Side-chain replacements in an antibody Fv directed at a DUF4339 domain-containing protein

The target was a DUF4339 domain-containing protein from an Erysipelotrichaceae bacterium.

Target sequence (residues cited without a prefix): MDKVWYYMKSDRQKFGPFSDDELVGLIRNGILEGKDFIWMPDLEGWLRIEDTIYSVFIAEEERTEE

Starting Fv (heavy chain H: and light chain L:, each numbered sequentially): VH: QVQLVESGGGVVQPGRSLRLSCASSGFTFSSYNMHWVRQPPGKGLEWVAFINSDGSRKYYSDSVKGRFTISRDNSKNTVYLQMNSLRAEDTALYYCARESDGEELSKALEYWGQGTLVTVSS VL: EIVLTQSPSSLSASVQDRVTITCRASQVVLEYVAWFQQKPGKAPKLLIYAADKLQSGVPSRFRGSGSGTDFTLTISSLQPEDFATYYCQQVMLKKRTFGGGTKVDIK

Structure prediction before any mutation:
Amino acid sequence: MDKVWYYMKSDRQKFGPFSDDELVGLIRNGILEGKDFIWMPDLEGWLRIEDTIYSVFIAEEERTEE
Amino acid sequence: QVQLVESGGGVVQPGRSLRLSCASSGFTFSSYNMHWVRQPPGKGLEWVAFINSDGSRKYYSDSVKGRFTISRDNSKNTVYLQMNSLRAEDTALYYCARESDGEELSKALEYWGQGTLVTVSS
Amino acid sequence: EIVLTQSPSSLSASVQDRVTITCRASQVVLEYVAWFQQKPGKAPKLLIYAADKLQSGVPSRFRGSGSGTDFTLTISSLQPEDFATYYCQQVMLKKRTFGGGTKVDIK
């Protein structure tokens, strides 16, 4: 279960690789926000963090949606 | 012991509204994400809605978006489903369910109520 | 959006049979699949989470496997209490979806 994540911010610049734990840390610390994208090789395309199970780690002061 | 008890179901005409409640006990309600899942009689399960622990994030299935609103009152340990503009296809047994806690990325629906029946019929 | 297709939709089996149920996702969901058992008139009961992890209190004859798009629930030796309907659920996306269910009946 070696997930290898990449992320992309609004400027389309891509960063990686990150482990699953590293990705979660980036989200908890607010470096990644709900509108940012994540991807790994097995996925068909980029997913917004807020649309995935990883959204549970989003910092609360970053949340703006009901 | 964890308990979830749904109420507010009934028989209503199309176009009407109902509000469902899910009263909880046996856990720290304000720490858990909650869901509504429905099951039409004799059919499969359909996820309906999600609300996170403080109520700041809500998600809906496409079938109910714009008509249903999930909410919670952490002081009353209760989650709600306001159902507007009801249609015949909304007829179902409505369950509330509690998401698992923890760092695991499973977020399984560990505990379920027994459901409350909503029948939308002329 | 993510459709889960379960096979078969129903099956008949005898006590002590090995039963295999499949769940195929229309998109990659990694290991984020759960399995539920539901008996008539009862709420669903969680069996398996994260594709292959056994929920506390669930007998070890239940086993989940798979990742990506193809998932399997296996009951190694069917018991009388296992006659029920089984559902898979994807948890990868916040907008969760269930499979259509597999009814396991007495032969």

None of these binders was made or assayed, so all structures and binding effects are predictions.

The first variant, with arginine in place of H:Asn52 and phenylalanine in place of L:Leu93, scored above the starting design. In CDR-H2, the asparagine had lacked a stable partner, whereas the longer arginine hydrogen-bonded to the backbone of Val56 and Ile58. In CDR-L3, phenylalanine packed against Leu47, which leucine had only grazed. The pose shifted, bringing H:Phe50 onto Val56 and moving the hydrogen bonding of H:Tyr59 from Glu50 to Ser55. Neither replacement could be credited alone, and both entered the parent sequence, the basis for subsequent variants.

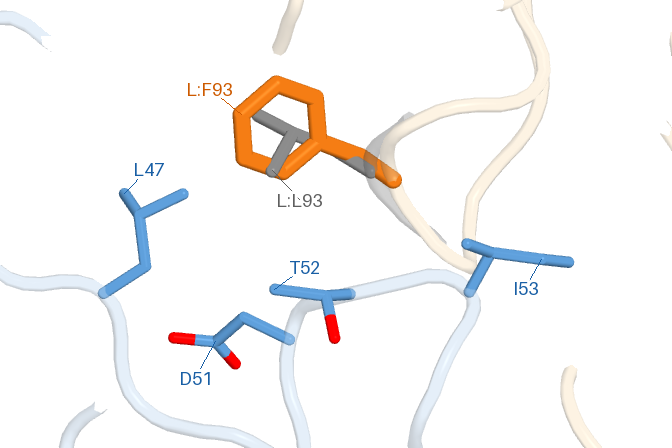
Phenylalanine (orange) in place of L:Leu93 (gray), with target residues Leu47, Asp51, Thr52 and Ile53 in blue. The close-ups each come from a single predicted structure, whose polar contacts are dashed; the text counts only contacts that most of the models share.

Phenylalanine in place of L:Tyr32 weakened the modelled interaction. This CDR-L1 tyrosine had hydrogen-bonded to Lys3 and Tyr54. Phenylalanine packed against Lys3 and Ile53 but could form neither bond, which pointed to a role for the hydroxyl.

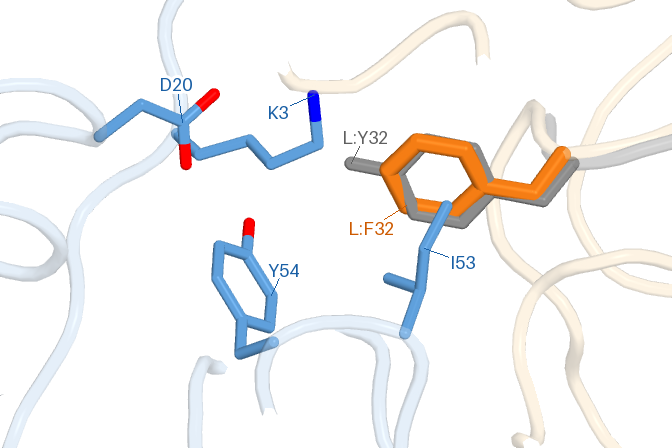
Phenylalanine in place of L:Tyr32, with target Lys3, Ile53 and Tyr54.

With glutamine in place of H:Leu105, predicted binding was about unchanged, and leucine was kept. The leucine, in CDR-H3, had lain against Asp20, Tyr54 and Phe57, while glutamine only brushed Ile53. The contacts did not explain why this loss was tolerated.

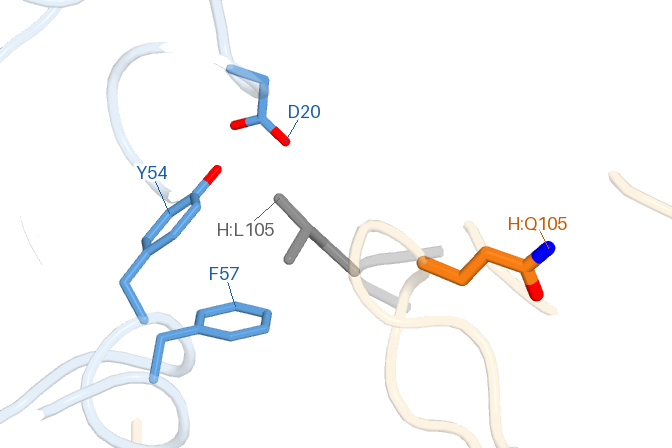
Glutamine in place of H:Leu105, with target Asp20, Tyr54 and Phe57.

Serine in place of L:Tyr32 was predicted to diminish binding sharply. Serine made no lasting contact, and H:Leu105 came away from Asp20 and Phe57. The larger penalty than with phenylalanine suggested that the ring mattered too, both for packing and for holding the hydroxyl within reach of the target.

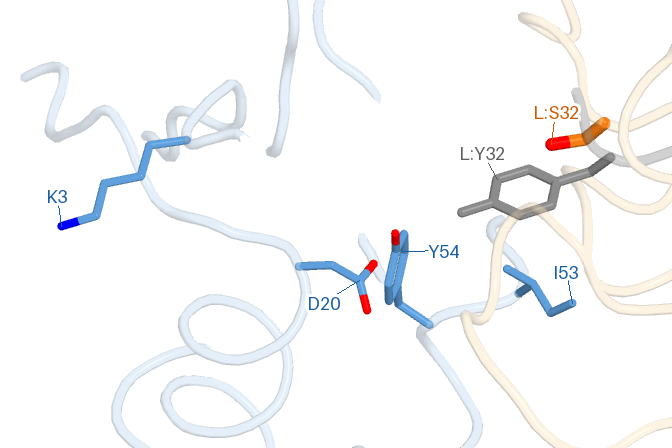
Serine in place of L:Tyr32, with target Lys3, Ile53 and Tyr54.

A variant with threonine in place of H:Ser56 and phenylalanine in place of H:Tyr59 scored about level with the parent sequence and was set aside. Threonine packed against Glu61, which serine had scarcely reached. Phenylalanine lost the tyrosine's hydrogen bonds to Ser55, but H:Arg57 gained one to that residue's backbone, so changes within CDR-H2 may have offset each other.

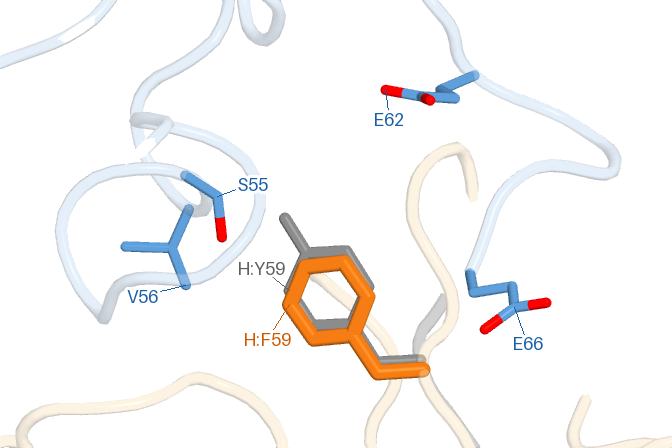
Phenylalanine in place of H:Tyr59, with target Ser55 and Val56.

Asparagine in place of H:Tyr59, together with leucine in place of L:Arg96, left the modelled interaction much as it was, and neither was retained. The tyrosine's bonds to Ser55 and the arginine's glancing contact with Ile53 disappeared, while L:Tyr32 gained packing on Ile53. H:Tyr59 again appeared dispensable.

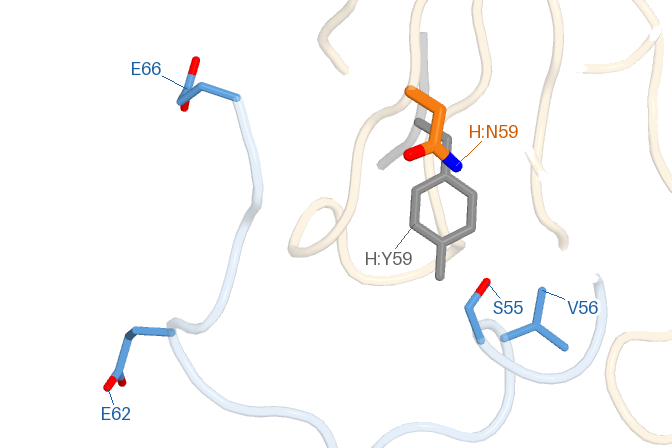
Asparagine in place of H:Tyr59, with target Ser55 and Val56.

Combining lysine in place of H:Glu103 with phenylalanine in place of L:Tyr32 was expected to reduce affinity. Neither glutamate nor lysine at this CDR-H3 position engaged the target consistently. The tyrosine's bonds to Lys3 and Tyr54 were lost again, and since that replacement had been unfavorable alone, it could account for the result.

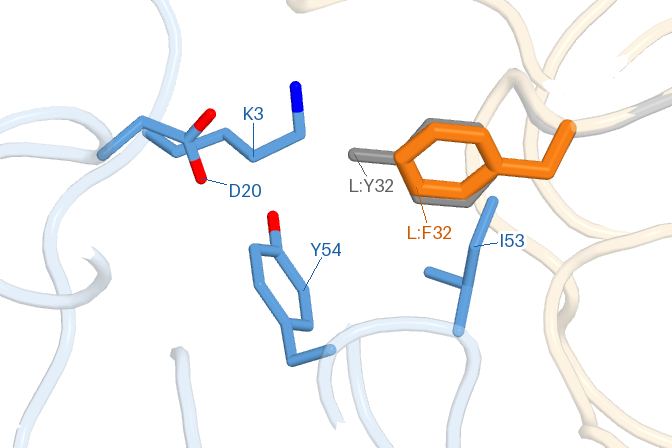
Phenylalanine in place of L:Tyr32, with target Lys3, Asp20, Ile53 and Tyr54.

Alanine in place of L:Glu31 made little difference to predicted affinity and was not adopted. The glutamate's salt bridge to Lys3 vanished, as did the contacts of neighboring L:Leu30 and L:Tyr32 with that lysine. Lys3 thus seemed a minor anchor, and Tyr54 perhaps the more important partner of L:Tyr32.

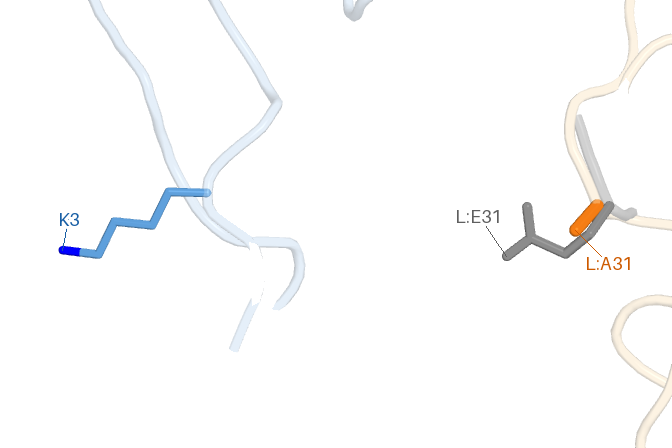
Alanine in place of L:Glu31, with target Lys3.

With phenylalanine in place of L:Leu30 and tyrosine in place of L:Phe93, the design scored below the parent sequence. Both positions kept their partners: Lys3, Trp5, Met40 and Leu43 for the first, and Leu47 for the second. However, H:Phe50 left Val56 and H:Tyr59 lost part of its hold on Ser55. The added bulk may have displaced the heavy chain, although the two effects could not be separated.

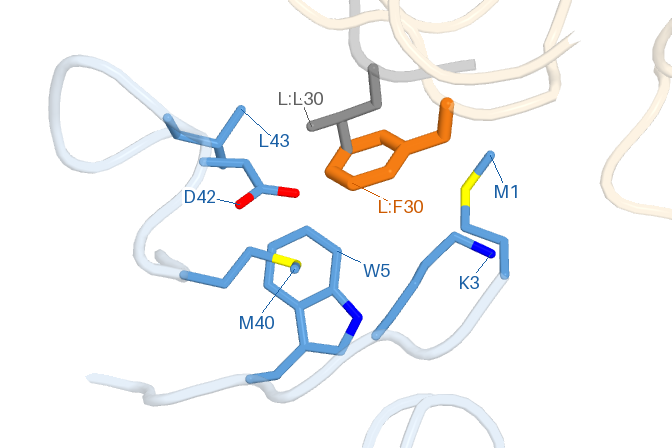
Phenylalanine in place of L:Leu30, with target Lys3, Trp5, Met40 and Leu43.

Serine in place of L:Met92 made the modelled interaction far weaker. This CDR-L3 methionine had packed against Thr52 and shared a backbone-to-backbone hydrogen bond with Ile53. The variant could not be placed reliably on the target, so its contacts were unknown. A small polar side chain may have given that backbone pairing too little support.

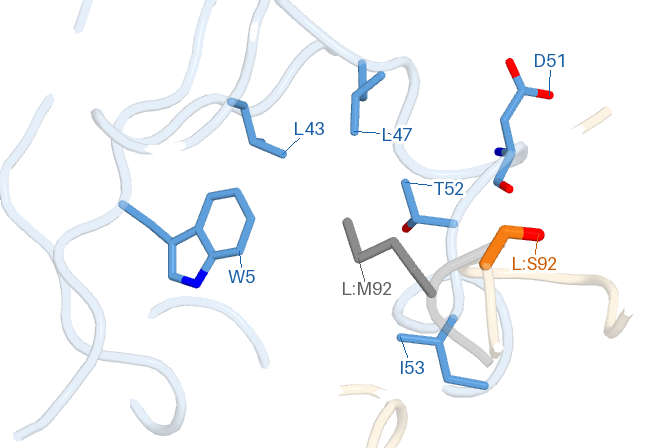
Serine in place of L:Met92, overlaid on the parent pose, with target Leu43, Thr52 and Ile53.

Arginine in place of H:Lys107 was roughly neutral for predicted binding, leaving the parent sequence unchanged. Both residues packed against Ile53 from CDR-H3, consistent with their similarly long, positively charged side chains.

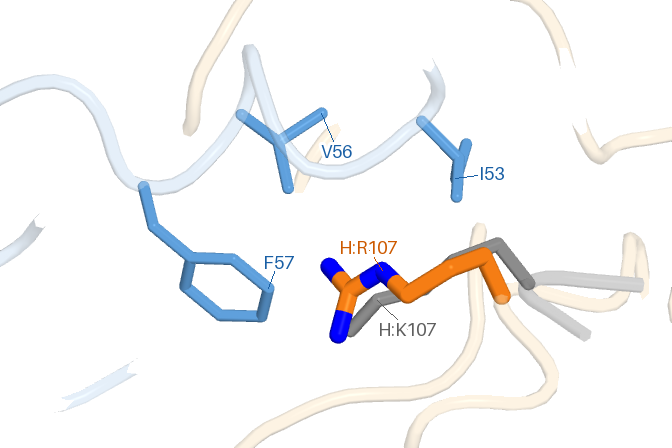
Arginine in place of H:Lys107, with target Ile53, Val56 and Phe57.

The variant carrying glutamine in place of L:Phe93 scored far below the parent sequence. Packing against Leu47 gave way to faint contacts with Asp51, Thr52 and Ile53, and heavy-chain packing on Ser55 and Asp20 was also lost. A flexible polar amide was apparently a poor substitute for a ring beside the hydrophobic Leu47.

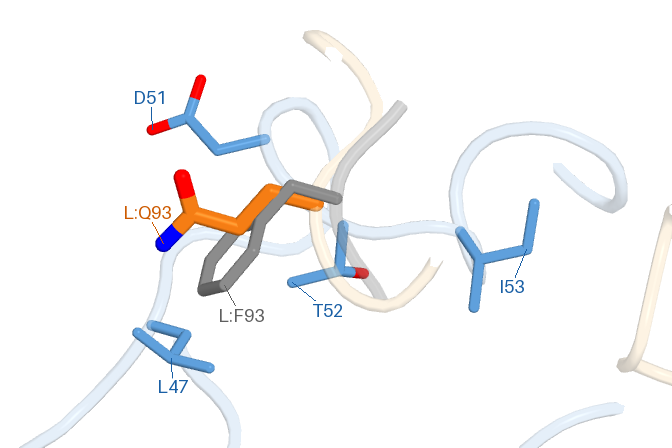
Glutamine in place of L:Phe93, with target Leu47, Asp51, Thr52 and Ile53.

Valine in place of H:Arg57 was predicted to diminish binding. Arginine had extended from CDR-H2 to lie against Ile58 and Glu62 and hydrogen-bond to the Glu60 backbone. Valine made no persistent contact, probably because it lacked the length and positive charge suited to this acidic stretch.

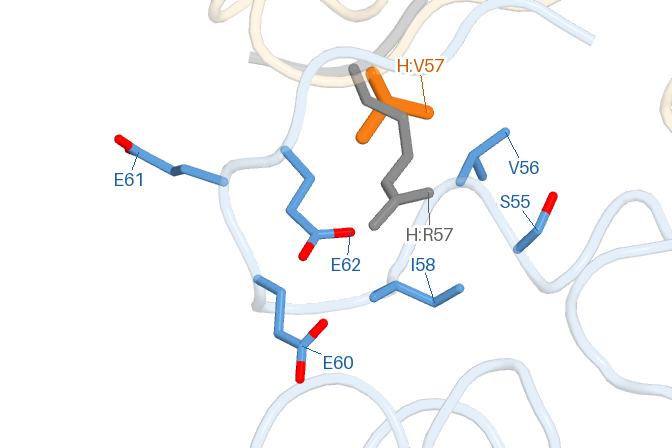
Valine in place of H:Arg57, with target Ile58, Glu60 and Glu62.

With threonine in place of H:Glu103, expected affinity stayed about the same, and glutamate remained. Neither side chain held a stable contact with the target, which fitted the lack of effect.

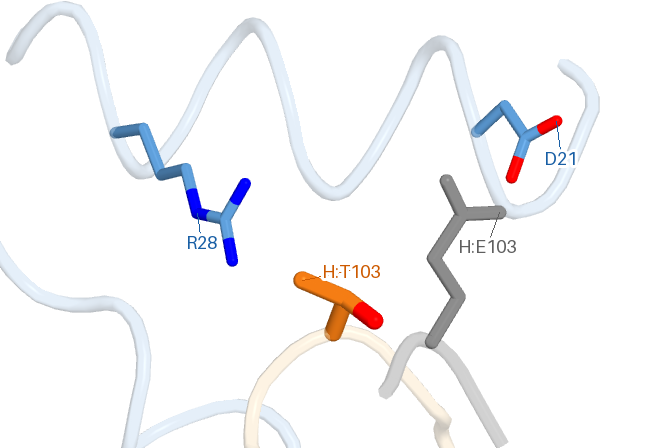
Threonine in place of H:Glu103, with target Asp21 and Arg28.

Phenylalanine in place of H:Lys107 was predicted to boost binding and joined the parent sequence. The ring kept the contact with Ile53 and added Phe57, suggesting that this hydrophobic helical surface suited an aromatic group better than lysine or arginine. Elsewhere, H:Glu103 formed a salt bridge with Arg28, L:Tyr32 took over from H:Leu105 in packing against Tyr54, and L:Val91 left Ile53.

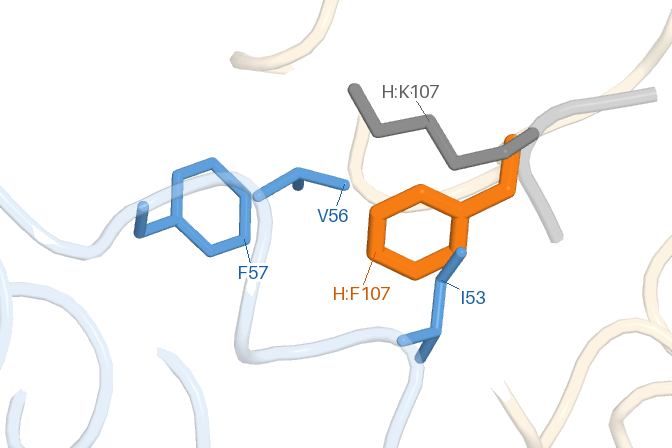
Phenylalanine in place of H:Lys107, with target Ile53, Val56 and Phe57.

With leucine in place of L:Met92, the modelled interaction grew stronger, and this variant became the parent sequence. The backbone bond to Ile53 persisted, and L:Tyr32 gained packing against the same residue. Leucine itself added no contact that explained the gain, but being hydrophobic and less flexible than methionine, it may have steadied the loop.

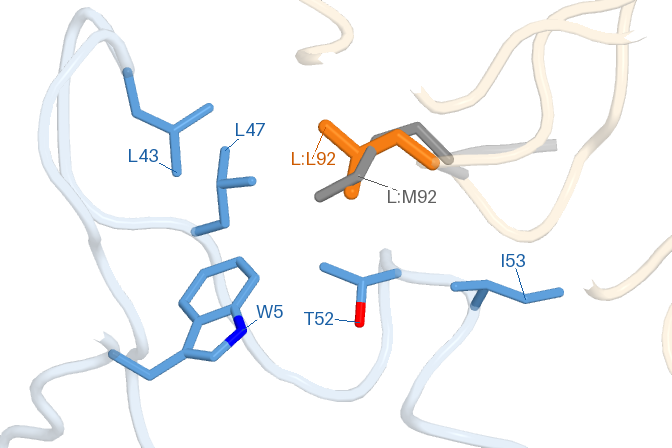
Leucine in place of L:Met92, with target Leu43, Thr52 and Ile53.

Methionine in place of H:Arg57, paired with glycine in place of L:Leu92, was expected to reduce affinity greatly. Arginine had contacted Ile58 and formed a salt bridge with Glu62, while leucine had made the backbone bond to Ile53. No dependable pose emerged for the variant. Earlier results at both positions suggested that either replacement could have contributed.

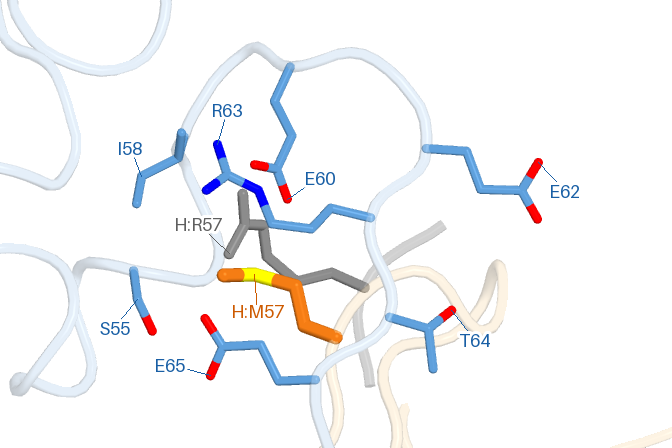
Methionine in place of H:Arg57, with target Ile58, Glu60 and Glu62.

The best design overall carried H:Arg52, H:Phe107, L:Leu92 and L:Phe93. It scored far above the starting design, and its interface was predicted with confidence.

Final Fv: VH: QVQLVESGGGVVQPGRSLRLSCASSGFTFSSYNMHWVRQPPGKGLEWVAFIRSDGSRKYYSDSVKGRFTISRDNSKNTVYLQMNSLRAEDTALYYCARESDGEELSFALEYWGQGTLVTVSS VL: EIVLTQSPSSLSASVQDRVTITCRASQVVLEYVAWFQQKPGKAPKLLIYAADKLQSGVPSRFRGSGSGTDFTLTISSLQPEDFATYYCQQVLFKKRTFGGGTKVDIK

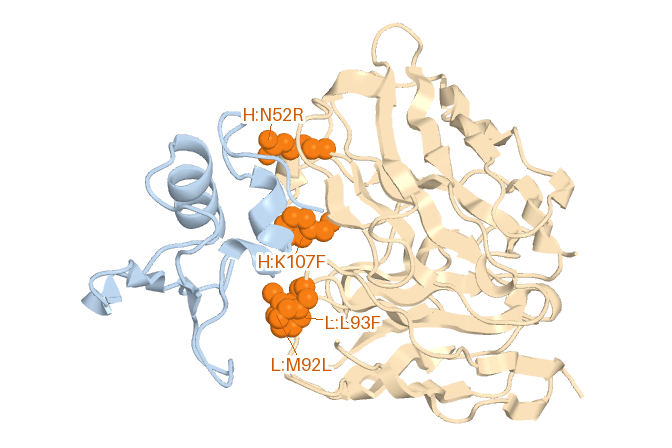
The final complex, with the target in pale blue, the binder in pale orange and side chains that differ from the start as orange spheres.

Taken together, the predictions favored a binder that combined hydrophobic packing with hydrogen bonds to the target backbone around Ile53 to Ile58. The preferred nonpolar residues were phenylalanine at H:107 against Ile53 and Phe57, phenylalanine at L:93 against Leu47, and leucine at L:92, whose backbone paired with Ile53. At L:32 the predictions favored tyrosine, apparently for both ring and hydroxyl, and at H:57 a long basic residue facing the acidic stretch near Glu62. Arginine at H:52 bonded to the backbone of Val56 and Ile58, although its benefit was never isolated.

Predicted binding tolerated the replacements tried at H:56, H:59, H:105, L:31 and L:96, as well as threonine at H:103. The changes to avoid were small side chains at L:92, loss of the hydroxyl or ring at L:32, a polar amide at L:93, a short nonpolar residue at H:57, and enlarging L:30 and L:93 together.